Designing a minibinder against an Iodobacter N-acetyltransferase

The target is an N-acetyltransferase from Iodobacter, or possibly one domain of it.

Target sequence: MRVEFKKIDVQCDFDLCLKFRKDAYLCSFHTLDSFTEFVGVDGADYHHKILSRIDDPQWGYFHVYSEGQIIGQIEFKTYSHLEQTGYVHLFYLAPEYRGKGYFKLLNQFVITRLQAASCVAAVLALGRENRAAMEAYQKNGWLMQGAKNERSDYWIHHLSSQSGVVLQACSYSG

Starting minibinder: SNLEKFEAAARKEWDEYKRKAAGASEGEKKALLKEFQRKVKAAAKKYGMTLSQLIITVARLSD

Predicted structure:
């Protein structure tokens, strides 16, 4: 199983980015009720965000390729308001590629990029109704930490750590 | 609880950072962020917070 990671070609592939974000939103919330608020009319706010960040080395916007086809999308930053802590905004796989072990490859790519940027931890937020993503995250070293809001929880990945026992113990301390 | 005390201390430091950073130069903003980071880590140590509790608290403040 092999995939390639390529910087998003915004001019050619933005419509696909918007399609993936819409599906990710549906997977997380089972509705599109606030999707336009999230991406703007016709995705204009989302388009602007990608353009402003695509050439910034602290941001990652990648399409995932398998055998010449785009099968997923990744969005992250290598910083946050706490030093050495990255933030993952999107892990996305098209439906036909889910539950087949591809997520492990996406996760490892992001972890490697965050480690190269000297991060020791990463954060993401996940909608509570996205059970498939929850299972994939748990299997790949992410730990749910508590509510972000009424619909989503924060998850943490402790990078560079070889001891999963310590990470699990820390998750129970709060 | 210690978690509640930490969360209050972190919010105080975040509010001070945001207030001072408003209108500050880029160099001043960078220095202010480092001071916030130092103070919130000190508060986490004082109240016995885990790294995860520190990270999540800062994420909530900044979202």
């Amino acid at each position: 199983m092999r995939v390639e990671f390529k910087k998003i070609d915004v001019q050619c592939d933005f419509d696909l980015c918007l399609k993936f974000r819409k599906d990710a939103y549906l997977c997380s919330f089972h509705t599109l009720d606030s999707f336009t608020e999230f991406v703007g009319v016709d995705g204009a706010d989302y388009h602007h965000k990608i353009l402003s960040r695509i050439d910034d080395p602290q941001w990652g916007y990648f399409h995932v390729y398998s055998e010449g086809q785009i099968i997923g999308q990744i969005e992250f930053k290598t910083y946050s308001h706490l030093e050495q802590t990255g933030y993952v905004h999107l892990f996305y796989l098209a439906p036909e590629y889910r539950g087949k072990g591809y997520f492990k490859l996406l996760n490892q790519f992001v972890i490697t990029r965050l480690q190269a940027a000297s991060c020791v931890a990463a954060v993401l937020a996940l909608g509570r109704e996205n059970r498939a993503a929850m299972e994939a995250y748990q299997k790949n070293g992410w730990l749910m930490q508590g509510a972000k809001n009424e619909r989503s929880d924060y998850w943490i990945h402790h990078l560079s750590s070889q001891s999963g026992v310590v990470l699990q113990a820390c998750s129970y301390s709060g | 609880s210690n978690l509640e005390k930490f969360e209050a201390a972190a919010r105080k430091e975040w509010d001070e950072y945001k207030r001072k950073a408003a209108g500050a130069s880029e160099g001043e903003k960078k220095a202010l962020l480092k001071e916030f980071q130092r103070k919130v880590k000190a508060a986490a140590k004082k109240y016995g917070m885990t790294l995860s509790q520190l990270i999540i608290t800062v994420a909530r403040l900044s979202d």

Every structure and change in binding described here is a computational prediction, with no laboratory measurement behind it.

What does F36->L + L54->N do to the starting design, our first template? The binder's F36, in helix 2, grazes target H81, and its L54, in helix 3, rests against target L82. Predicted affinity decreases sharply. No reliable bound arrangement emerges. A polar asparagine may suit L82 poorly, but the two substitutions cannot be judged separately.

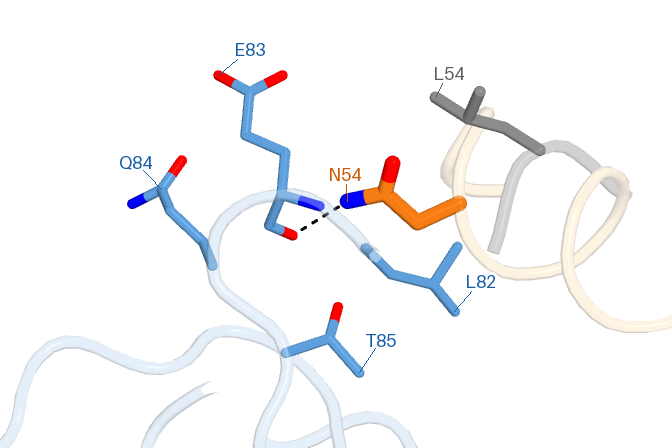
L54->N near target L82, E83, Q84 and T85, with the old side chain gray, the new one orange and the target's residues blue. The close-ups each come from a single predicted structure, whose polar contacts are dashed; the text goes by what most predictions agree on, which may be fewer bonds.

How does I55->R + R60->H fare? In helix 3, I55 lies against target L82 and I156, while R60 hydrogen-bonds to the backbone of target A147. This is a far poorer predicted binder, again with an uncertain placement. Putting a charge among hydrophobic residues could be costly, as could losing arginine's reach.

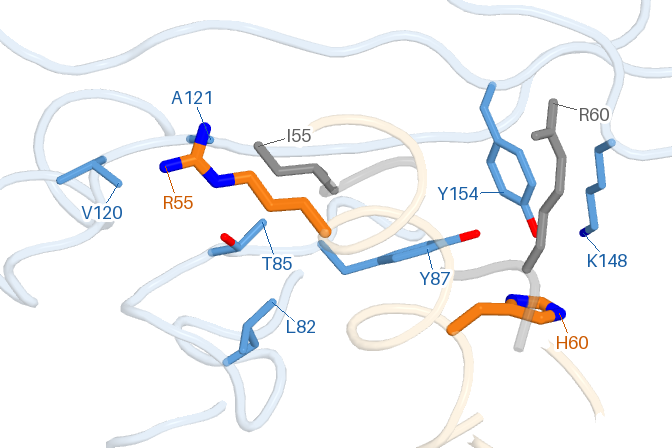
I55->R + R60->H, with target L82, Y87, K148 and Y154 among the residues drawn.

What about R11->E + L51->Y? R11, in helix 1, has no lasting contact with the target, and L51, in helix 3, touches target H158. Predicted affinity increases, and this design becomes the template. E11 stays out of contact, while Y51 covers target I156 as well as H158. The binder shifts: its Y17 and F36 settle against target H81, and its Q37 moves a hydrogen bond from the backbone of H81 to that of S80. Binder S52 loses its bond to H158, and I56 leaves target Y154. The broader ring may help, though neither substitution is tested alone.

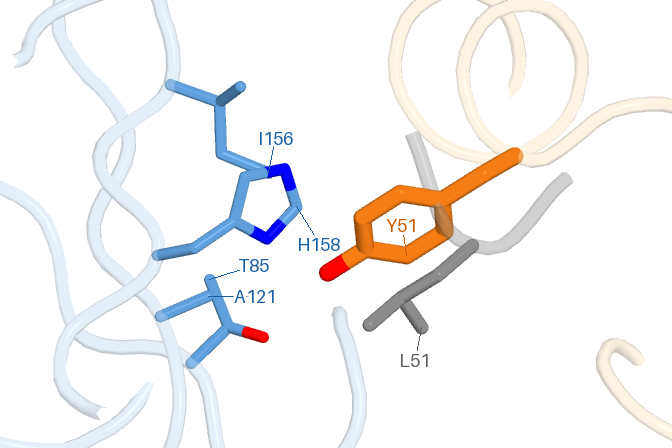
L51->Y beside target T85, A121, I156 and H158.

What happens with Y17->I, in helix 1, where the tyrosine now leans on target H81? The result is a poorer predicted binder. Isoleucine makes no consistent contact, and binder L33 also lets go of H81. The longer aromatic side chain is probably needed to reach the histidine.

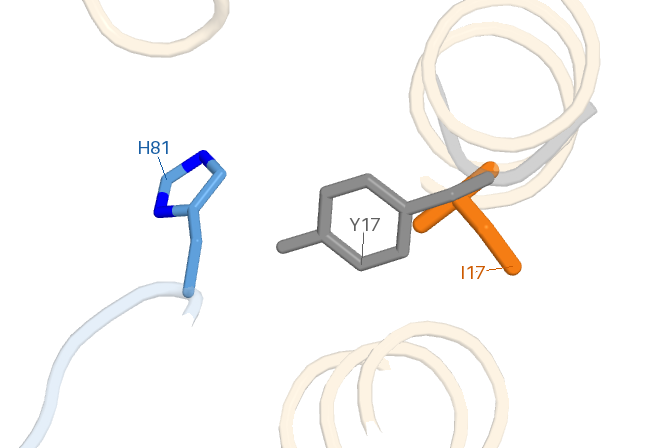
Y17->I beside target H81.

How does the template respond to A59->V? This helix 3 alanine touches target Y154 and hydrogen-bonds to it through its own backbone. Predicted affinity decreases. Valine reaches target L82, Y87 and V123 as well as Y154, but the backbone bond disappears. A side chain that branches so close to the helix may fit awkwardly here, despite the added contacts.

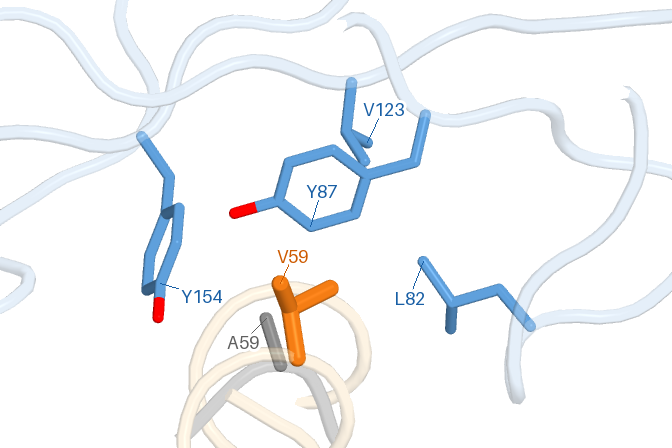
A59->V among target L82, Y87, V123 and Y154.

And A59->M, replacing the same alanine against target Y154? This is a better predicted binder, and it is carried forward as the template. Methionine meets the same target residues as valine while keeping the backbone bond to Y154, although binder F36 slips off target H81. Its flexible, unbranched chain probably fills the hydrophobic pocket without displacing the helix.

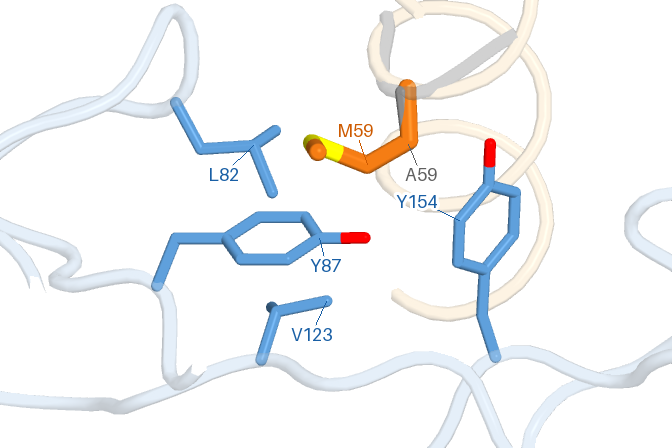
A59->M among target L82, Y87, V123 and Y154.

What follows from S62->A, near the end of helix 3, where the serine touches target H81? Predicted affinity falls. Alanine still touches H81, and binder F36 regains it, but binder Y17 loses both its ring contact and a hydrogen bond with that histidine. The serine's small polar group may help hold H81 where Y17 can meet it.

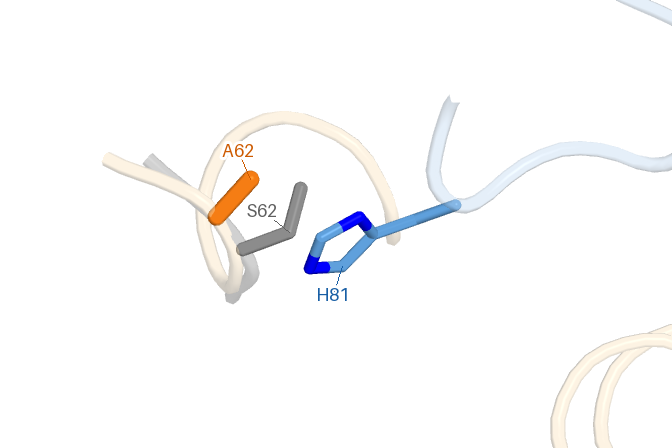
S62->A beside target H81.

The next round makes Q37->N + M59->A: what is the effect? Q37, in helix 2, bonds to the backbone of target S80 and lies along H81, L82 and E83, while M59 occupies the pocket by target Y154. The pair gives a much poorer predicted binder. N37 bonds to the H81 backbone instead and otherwise touches only E83, and A59 keeps only Y154. Undoing the methionine's gain likely explains part of the drop, leaving asparagine's share unknown.

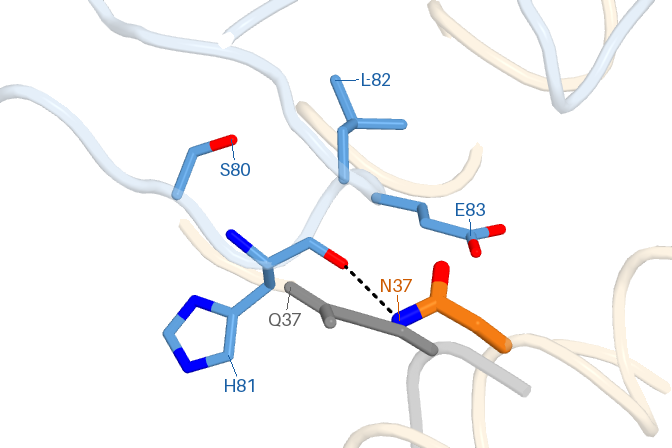
Q37->N beside target S80, H81, L82 and E83.

What does L33->M bring to helix 2, where the leucine sits against target H81? Predicted affinity decreases. Methionine only brushes target S80, binder Y17 loses H81, and binder I55 loses target L82. Leucine's compact shape may support the cluster around the histidine better.

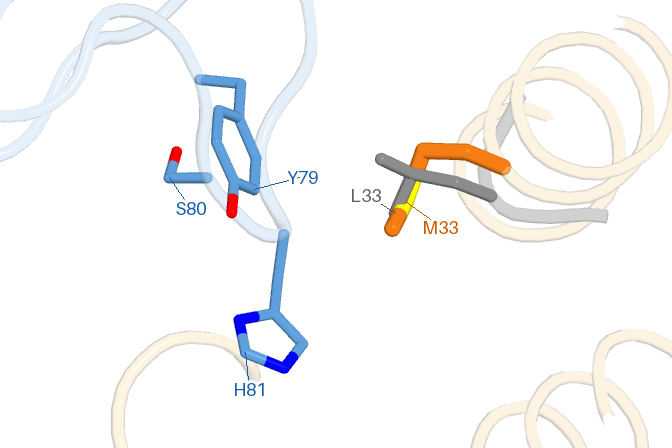
L33->M near target Y79, S80 and H81.

How does L33->F compare with that same leucine on target H81? It is a poorer predicted binder than the template. The ring spreads across target Y79, S80 and H81, yet binder Y17 and Q37 lose their close fit to H81. As with methionine, disturbing the neighbors seems to outweigh anything gained.

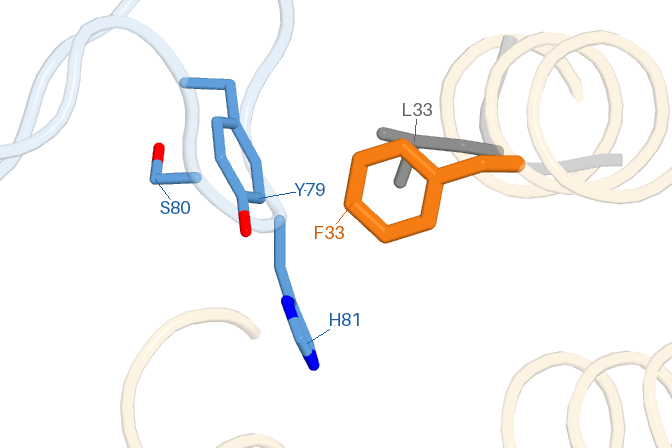
L33->F near target Y79, S80 and H81.

What comes of I56->A, where the helix 3 isoleucine lies over target Q145 and G146? Predicted affinity drops steeply. Alanine has no lasting contact, and binder Y17 loses its hydrogen bond to target H81. Glycine leaves the target's strand exposed, so a substantial side chain is probably needed to cover it.

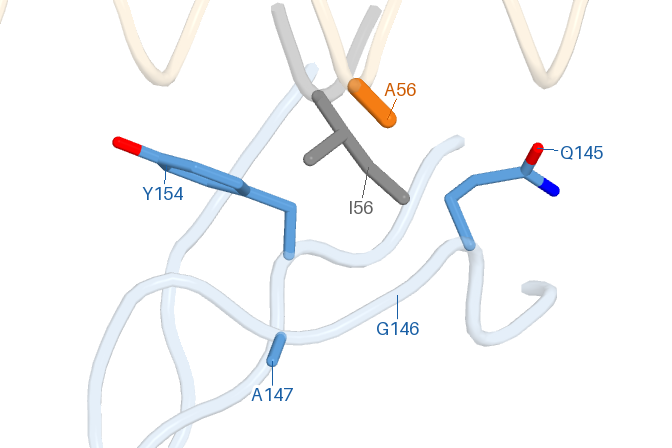
I56->A near target Q145, G146, A147 and Y154.

Where does M49->Y lead? This methionine, in the loop before helix 3, only skims target Y172 and S173. The variant is a far poorer predicted binder. Tyrosine makes no consistent target contact, and the bond from binder Y17 to target H81 is lost. These small changes do not readily explain so large a drop.

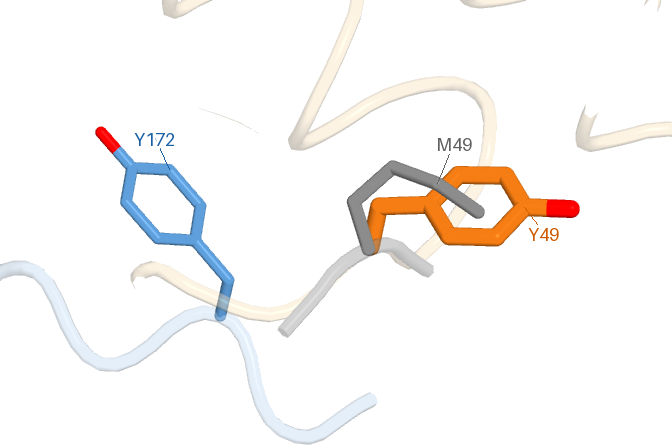
M49->Y near target Y172.

What about Q37->K + S62->Y? Q37 runs along the target loop from S80 to E83, and S62 touches H81 in that loop. Predicted affinity decreases greatly, and the binder cannot be placed with confidence. Both substitutions alter residues facing one loop, and this round cannot divide the effect between them.

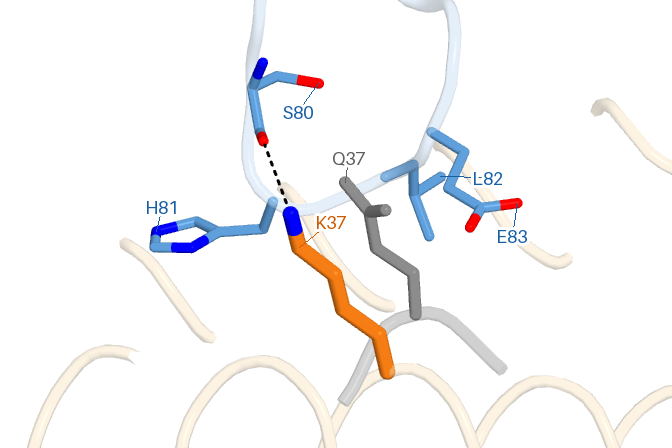
Q37->K beside target S80, H81, L82 and E83.

What does S62->Y do alone, in place of the serine touching target H81? It too makes a much poorer predicted binder, so a large loss does not require the lysine. Y62 rests on H81 and hydrogen-bonds to both its side chain and its backbone, but binder Y17 loses the histidine. The new ring may be competing with Y17, which shows how added hydrogen bonds can accompany a less favorable prediction.

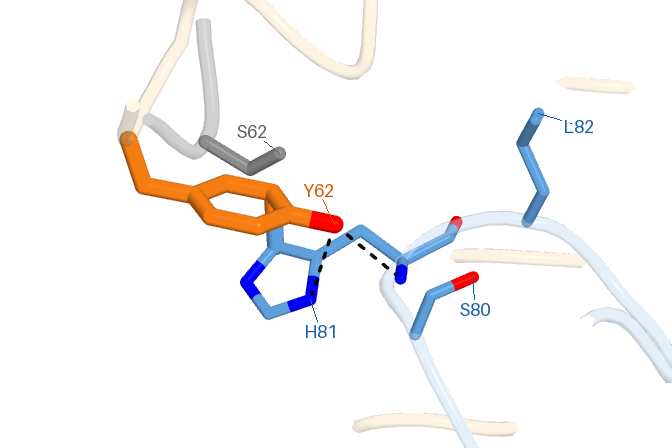
S62->Y beside target S80, H81 and L82.

What is the effect of A8->K, at a helix 1 position with no lasting target contact? Predicted affinity increases, and this design takes over as the template. Lysine does not engage the target either, although binder D63 gains a hydrogen bond to target Y87. K8 might steady its helix by pairing with the binder's E11, but the contacts offer no direct explanation.

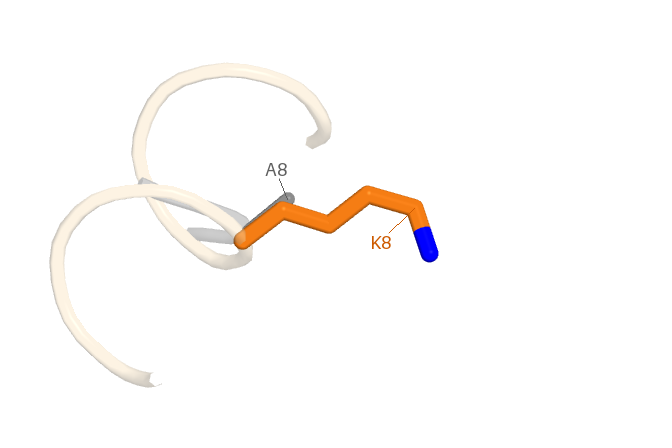
A8->K, with no target residue close enough to be drawn.

How does V58->M turn out, given that this helix 3 valine nestles against target H81 and L82? The design is a far poorer predicted binder. Methionine keeps both contacts and adds a bond from its backbone to H81, but binder Y17 and L33 both lose the histidine. The longer side chain probably crowds a site that valine already fills.

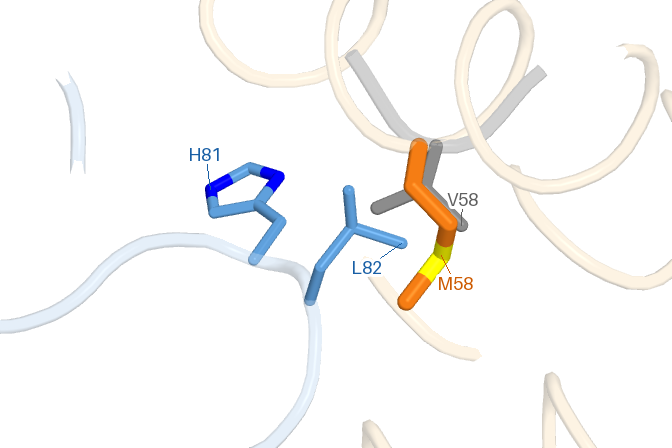
V58->M beside target H81 and L82.

What happens with L33->F + Y51->L, where L33 touches target H81 and Y51 covers target I156 and H158? Predicted affinity goes down. F33 again spans target Y79 to H81 as binder Y17 and Q37 lose their fit to H81, and L51 only grazes target Q145, I156 and H158. Since L33->F was unfavorable by itself, this round says little about the leucine at 51.

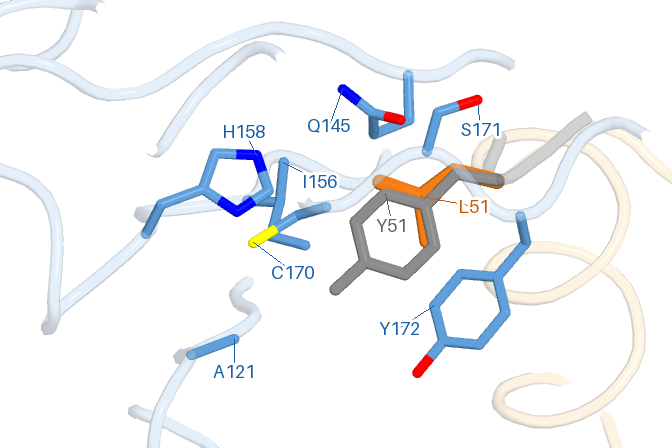
Y51->L, with target Q145, I156 and H158 among the residues drawn.

And what of Y51->H, replacing the tyrosine on target I156 and H158? Predicted affinity is essentially unchanged, and the template stays. Histidine touches both residues only lightly, which suggests that tyrosine's closer contact is not essential.

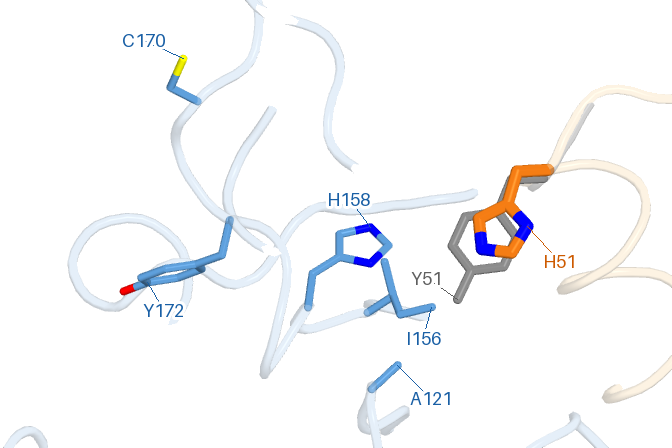
Y51->H, with target A121, I156 and H158 among the residues drawn.

The best design overall carries A8->K + R11->E + L51->Y + A59->M. It is a far better predicted binder than the starting design, and its interface is modelled with confidence.

Final sequence: SNLEKFEKAAEKEWDEYKRKAAGASEGEKKALLKEFQRKVKAAAKKYGMTYSQLIITVMRLSD

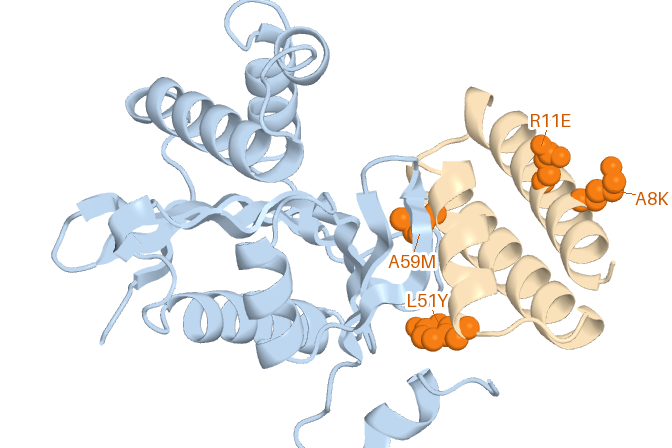
The whole final complex, with the target pale blue, the binder pale orange and the side chains that differ from the start as orange spheres.

What, then, does this target want from a binder? The predictions favor a close fit around target H81, which is surrounded by binder W14, Y17, L33, F36, Q37, V58 and S62. The preferred side chains are tyrosine at 17, leucine at 33, a compact valine at 58 and a small polar serine at 62. Along the same target loop, binder Q37 bonds to the backbone and K41 forms a salt bridge with target E83, though neither was changed alone.

On the target's strands, the predictions favor a long, flexible hydrophobic residue at binder position 59, reaching target L82, Y87, V123 and Y154 while keeping its backbone bond. They also favor isoleucine's bulk at 56, over target G146. Position 51 accepts tyrosine or histidine. Binder I55 supplies further hydrophobic contact, R60 bonds to the backbone of target A147 and K148, and D63 forms a salt bridge with K148. Away from the interface, lysine is preferred to alanine at binder position 8.

The predictions argue against valine at binder position 59, alanine at 56 or 62, tyrosine at 49, and the larger side chains tried at 33, 58 and 62. Around target H81, new contacts repeatedly come with the loss of the binder's Y17 interaction and with lower predicted affinity, so the favored designs leave that arrangement intact.